User: The target is the putative Fis-like DNA-binding protein from Marinicella.

Target sequence: MSANQPNQKAFTRDSVRRYLESLNGHKANQLYDLVIEETERGMILEVLKWCKGNRSNAADILGITRTTLRNKMNKLKIS

Starting nanobody, numbered sequentially along the chain: QVQLQESGGGLVQAGGSLRLTCALSERTSGLRPLGWFRQPPGKEREFVASLGVLFQTPHYTDSVKGRFTISRDNAENTLYLQMNSLKTEDTAVYYCAASKGPAIGRPEDWDYWGQGTQVTVSS

Modelled complex:
Amino acid sequence: MSANQPNQKAFTRDSVRRYLESLNGHKANQLYDLVIEETERGMILEVLKWCKGNRSNAADILGITRTTLRNKMNKLKIS
Amino acid sequence: QVQLQESGGGLVQAGGSLRLTCALSERTSGLRPLGWFRQPPGKEREFVASLGVLFQTPHYTDSVKGRFTISRDNAENTLYLQMNSLKTEDTAVYYCAASKGPAIGRPEDWDYWGQGTQVTVSS
């Protein structure tokens, strides 16, 4: 695929539907955290790569404080 | 409660390919990442690749990028590691792993482990 899909909403909905279908009737109770964690992990990892690991620059790009970035990285187990 | 079993290891010549398979138990609710680690002879277990269960975004250690591909078959509840262009330094016991929370490269963050499958790459 030369470009990413132009419709992030459709991709997210498809991903959530496939996940819910895979539960085979079992209860889903962590979906919100799952969506946010996977999204934030991807976003933070890519910005850190762009910044060559410089956390202050990454926080600036993300529009959050250095402390907020640190807390998210700790929760997501990003070193 | 989650059980993981690896298969597909063996002896292969450098430049060759292997595909590792990890069968997961039928219940995968509550799992976050799925992944592969390896333990080379005389070394500590090290991260190879991971895959998120929702968006299925892969992440690889640098030494395997472009050569290894992690993938998953939801219908068969199976995780794969396609290993191409194998090198002697890829020789290791390979482990399938899963976690109930966020986890990346630290083995201690992963909750469930398989028994391991030996991959030996000869020159």

Every structure and every verdict on binding here comes from computation, not measurement.

How does F55L fare?

Reply: It underperforms the starting design in silico. The binder's F55, in CDR2, rests against target F11, T12, S15 and E38, and its backbone hydrogen-bonds to E38. The mutant has no reliable placement, perhaps because leucine covers less of this helical surface than an aromatic ring.

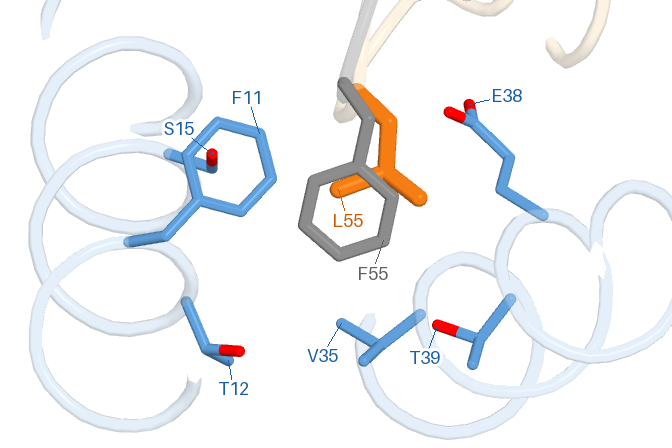
F55L near target F11, T12, S15 and E38, with the old side chain gray, the new one orange and target residues blue. Dashes in these pictures mark polar contacts in a single prediction; the text counts only contacts that most of the models share.

User: And R32K, in CDR1?

Reply: In silico it outperforms the starting design and becomes the reference. Lysine keeps arginine's salt bridge to target E37 but leans on L34 instead of E37, plausibly pairing charge with hydrophobic contact. Binder R106 also ends up near the like-charged target K77.

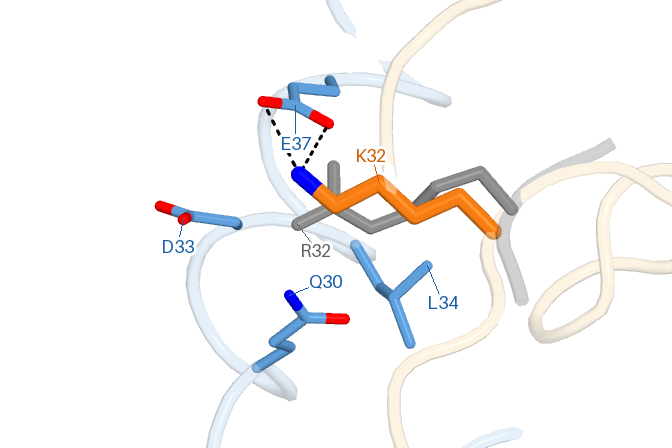
R32K beside target L34 and E37.

User: What about L31F+I104K?

Reply: This mutant underperforms badly in silico. Binder L31 only grazes target L34, while I104, in CDR3, lies against target R41. Lysine there could repel the arginine, but no dependable complex emerges, and neither change is isolated.

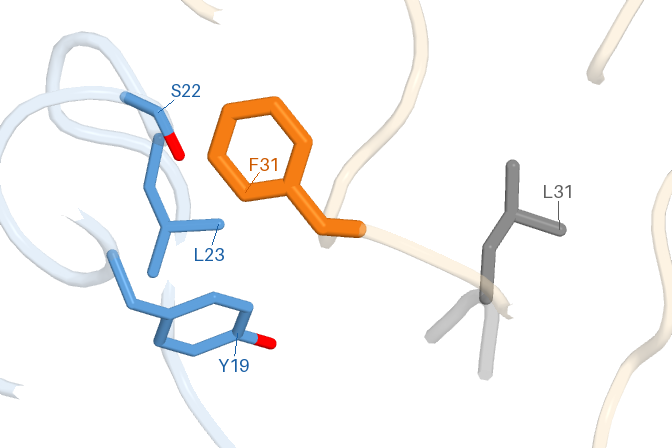
L31F, overlaid on the earlier pose, near target Y19 and L23.

User: S29K?

Reply: It underperforms the reference in silico. Serine, in CDR1, brushes target L23 and K27, and lysine brushes only L23. A positive charge near K27 may be unwelcome, though such faint contacts explain little.

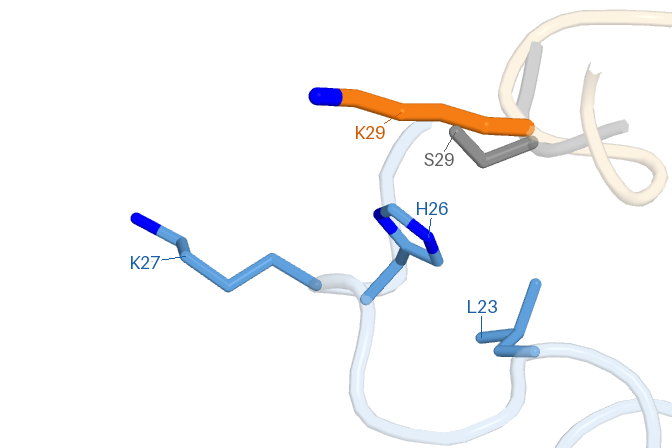
S29K near target L23, H26 and K27.

User: What does K32Y do?

Reply: It underperforms by a wide margin in silico, with no trustworthy pose. Lysine contacts target L34 and pairs with E37. Neutral tyrosine cannot form that salt bridge, a likely cause.

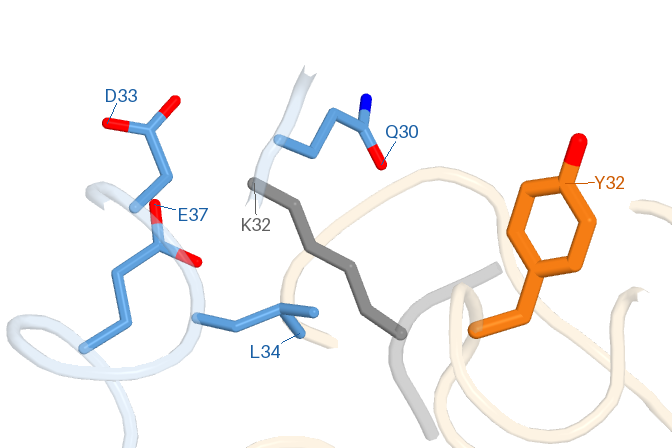
K32Y, overlaid on the earlier pose, by target L34 and E37.

User: And S29G+K32Y+Q56Y?

Reply: Again the mutant heavily underperforms in silico. Binder S29 and Q56 make only glancing contacts, the latter with target E38, and the new binding mode is unresolved. K32Y alone already costs a lot, so the other changes cannot be judged.

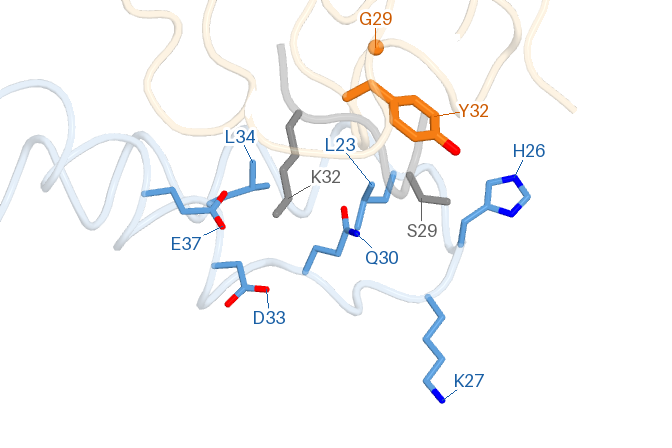
K32Y and S29G, overlaid on the earlier pose, near target L23, K27, L34 and E37.

User: How about L31N+F55L?

Reply: The pair greatly underperforms in silico and has no settled pose. It removes both the binder leucine skimming target L34 and the ring covering target F11, T12, S15, V35 and E38. F55L is unfavorable alone, and polar asparagine may add to the cost.

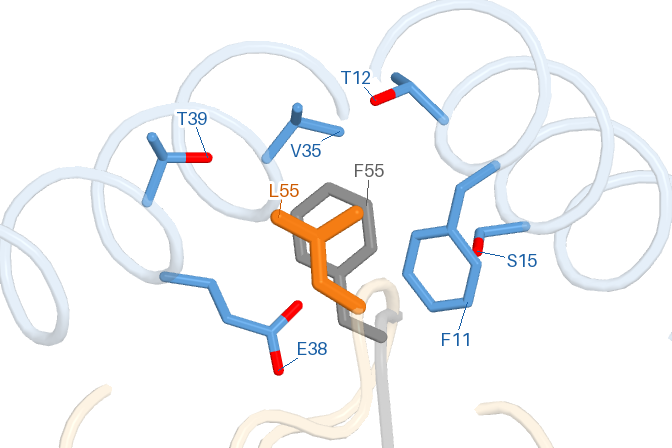
F55L facing target F11, T12, S15, V35 and E38.

User: L31T by itself?

Reply: It underperforms sharply in silico, and its placement is uncertain. Binder L31 hardly meets target L34, so contacts don't explain this. The leucine may support the shape of CDR1.

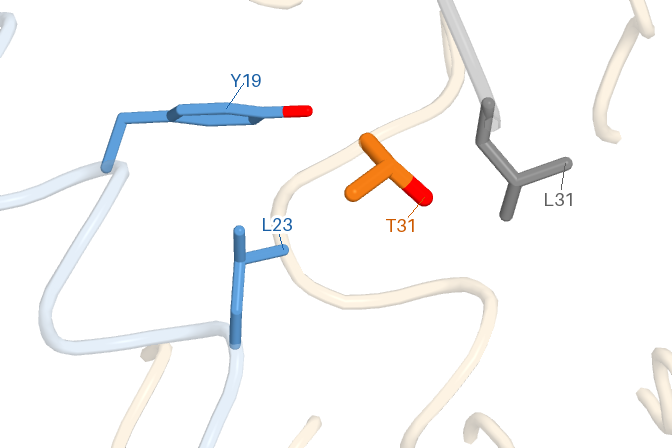
L31T, overlaid on the earlier pose, near target Y19 and L23.

User: What happens with S29Y+I104L?

Reply: This mutant outperforms the reference in silico and replaces it. Y29 settles against target H26, a firmer contact than serine makes. L104 trades isoleucine's contact with target R41 for light touches on L45, K77 and I78, and binder H59 gains contact with L45. Either change could be responsible.

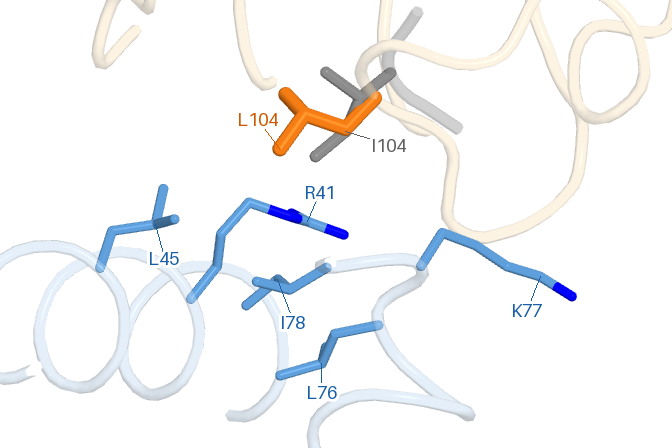
I104L among target R41, L45, K77 and I78.

User: And P33Q+G105S+W110Y?

Reply: Together they outperform in silico, giving a new reference. None of these positions steadily contacts the target beforehand, and afterward only Q33 grazes target R41. The effect may be indirect, through CDR3: binder D109 gains a salt bridge to target K77, L104 meets R41, and P102 shifts from K75 and L76 to K77. No single change can be credited.

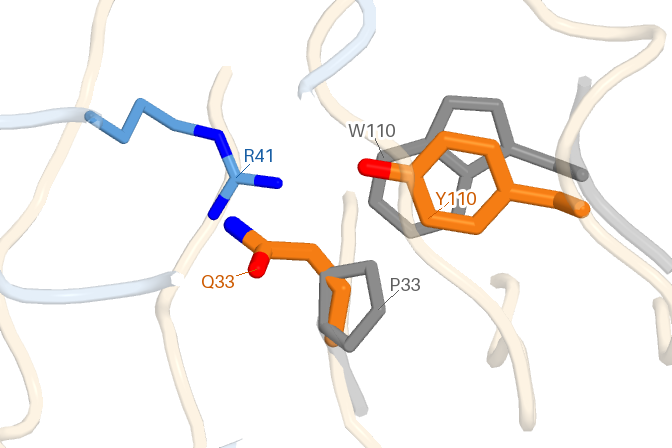
P33Q and W110Y, shown with target R41.

User: T28L+G52Y+L54I?

Reply: In silico, it severely underperforms, and no credible pose remains. Binder T28 has no stable contact and G52 just reaches target E38. L54 fits against target S15, Y19, L34 and V35, with a backbone hydrogen bond to E38. Tyrosine may crowd CDR2, or branched isoleucine may fit poorly.

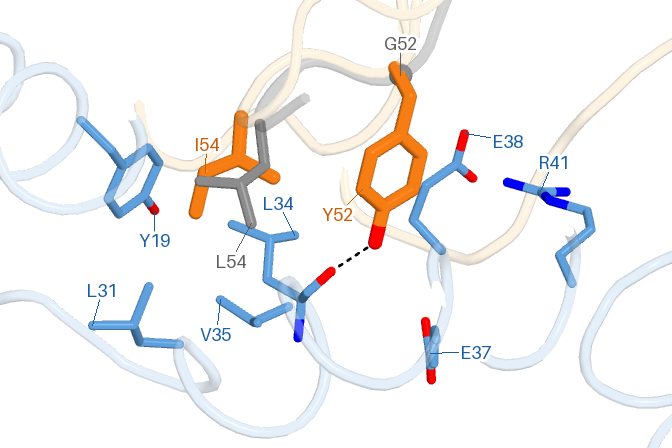
L54I and G52Y near target Y19, L34, V35 and E38.

User: What about R27S+G52V?

Reply: It also underperforms markedly in silico, without a clear pose. Binder R27 has no lasting target contact in the reference. Valine at 52 may obstruct the approach to target E38 or strain a loop that needs glycine, though R27S could contribute.

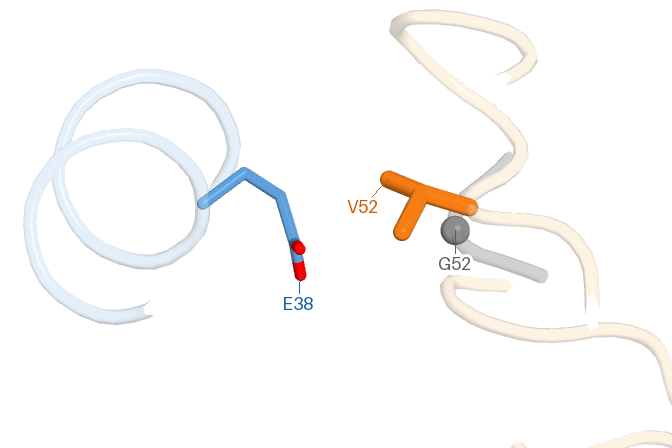
G52V next to target E38.

User: Y29G+K32Y?

Reply: This combination strongly underperforms in silico. Glycine gives up target H26 and merely skims Y19 and L23. Y32 contacts target L34 and E37, but a hydrogen bond replaces the salt bridge. Binder V53 loses L34, while A103 gains a backbone hydrogen bond to target R41. The new bonds apparently cannot offset the losses.

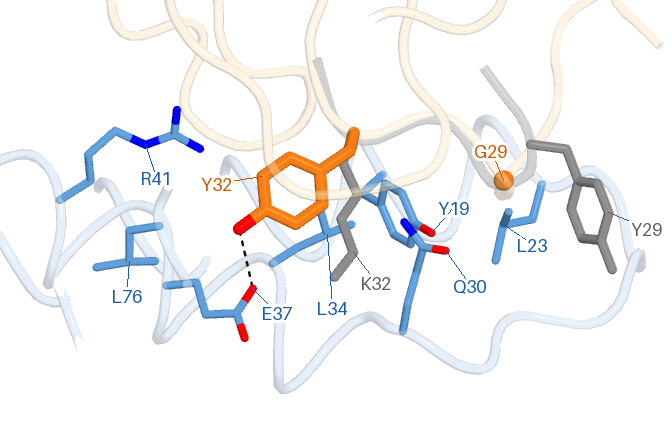
K32Y and Y29G near target Y19, L23, L34 and E37.

User: How does P102Q do?

Reply: It underperforms in silico. Like proline, glutamine touches target K77, and it adds contact with E37 and hydrogen bonds to E37 and R41. Binder Q33 also bonds to R41. These gains don't explain the outcome; proline's rigidity may matter more to CDR3.

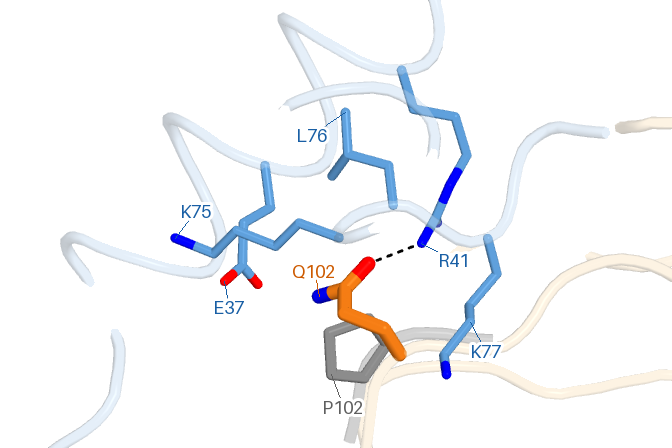
P102Q among target E37, R41 and K77.

User: And D109F?

Reply: The mutant underperforms considerably in silico. Phenylalanine still touches target K77 but loses aspartate's salt bridge, and binder P102 slips back to K75 and L76. Although binder R106 no longer sits near the like-charged K77, the lost charge pair seems to dominate.

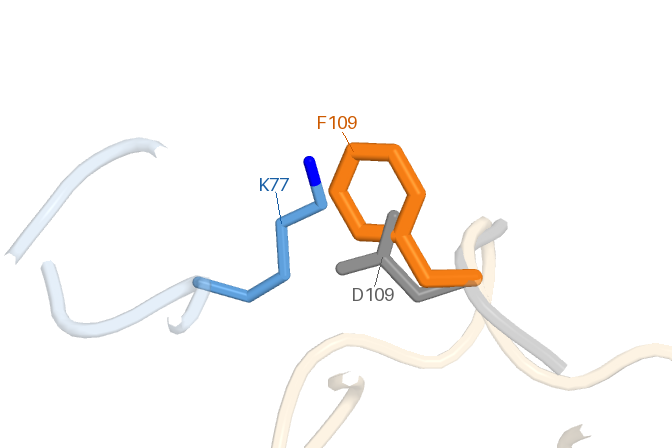
D109F beside target K77.

User: D109N?

Reply: It underperforms in silico, less steeply than D109F. Asparagine keeps contact with target K77, but the salt bridge goes and binder P102 and R106 shift in the same way. Since asparagine is nearly aspartate's shape, the negative charge probably matters.

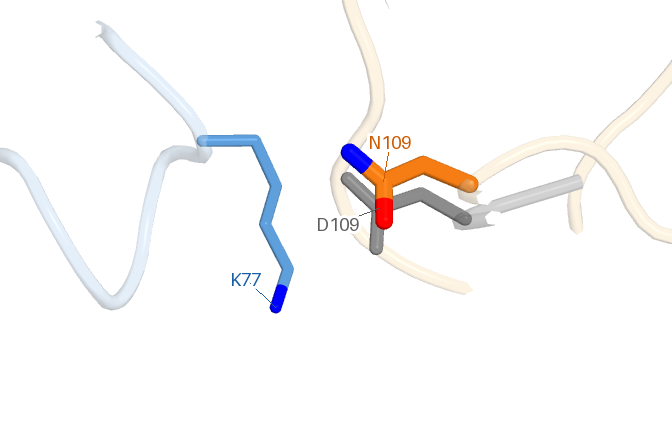
D109N beside target K77.

User: What of G52R+V53N?

Reply: In silico it underperforms drastically, with no convincing pose. Binder V53 lies against target L34, its backbone bonded to E38. Polar asparagine may suit that leucine poorly, and arginine at 52 may be too bulky despite the nearby acidic E38.

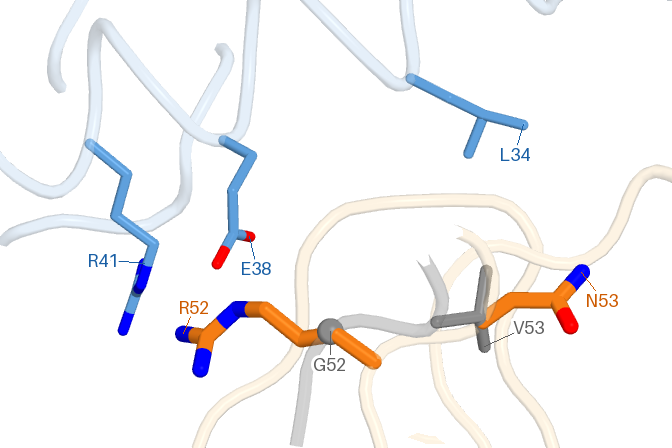
G52R and V53N near target L34, E38 and R41.

User: L54F+F55I?

Reply: This pair underperforms substantially in silico. F54 reaches target V16 and E38 in addition to leucine's partners but loses the backbone hydrogen bond to E38. I55 keeps its own bond and touches F11 and E38, yet gives up T12, S15 and V35. Binder V53 loses L34, and P102 moves from K77 to L76. Shifting the ring along CDR2 seems to spoil the fit.

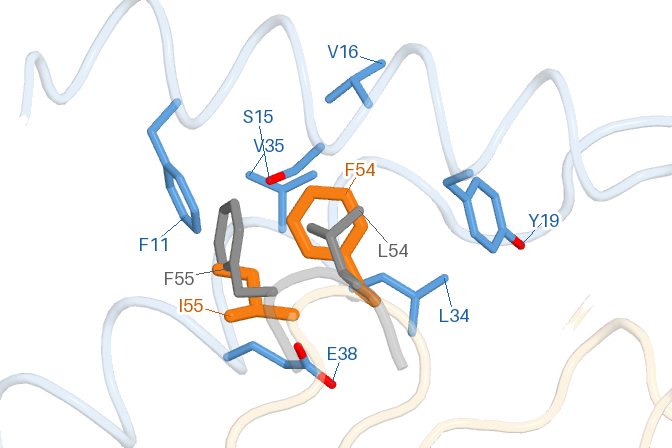
L54F and F55I against target F11, S15, V16, Y19, V35 and E38.

User: And G52S+F55E?

Reply: It greatly underperforms in silico and cannot be placed reliably. Glutamate replaces the ring lying on target F11 and V35 with a negative charge near E38, a probable mismatch. Serine replaces the glycine bordering E38, and its share is unknown.

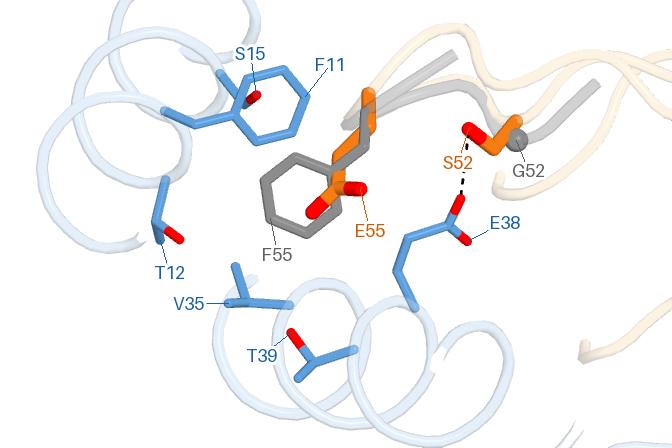
F55E and G52S near target F11, V35 and E38.

User: Which design is best overall?

Reply: The one carrying S29Y+R32K+P33Q+I104L+G105S+W110Y. It far outperforms the starting design in silico, with moderate confidence in its predicted interface.

Final sequence: QVQLQESGGGLVQAGGSLRLTCALSERTYGLKQLGWFRQPPGKEREFVASLGVLFQTPHYTDSVKGRFTISRDNAENTLYLQMNSLKTEDTAVYYCAASKGPALSRPEDYDYWGQGTQVTVSS

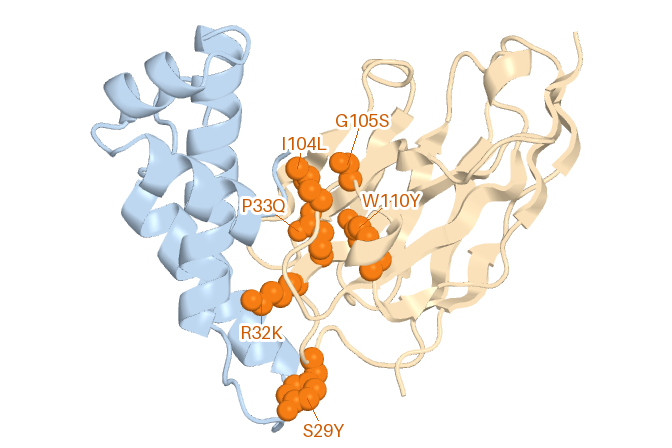
The final complex, with the target pale blue, the binder pale orange and side chains that differ from the start as orange spheres.

User: What does this target want from a binder?

Reply: The predictions favor a hydrophobic CDR2 on the target's helices: binder V53 against L34, L54 against S15, Y19, L34 and V35, and aromatic F55 against F11, T12, S15 and V35, all three with backbone hydrogen bonds to E38. They also favor two salt bridges, binder K32 to target E37 and binder D109 to target K77. Binder P102 against K77 is preferred to glutamine, while Y29 against target H26 and L104 against target R41 are supported only as a pair.

The predictions argue against neutralizing either salt bridge, removing the ring at binder position 55, placing lysine at 29 or replacing binder L31. Every mutant that replaces binder G52 also underperforms in silico, though always alongside other changes.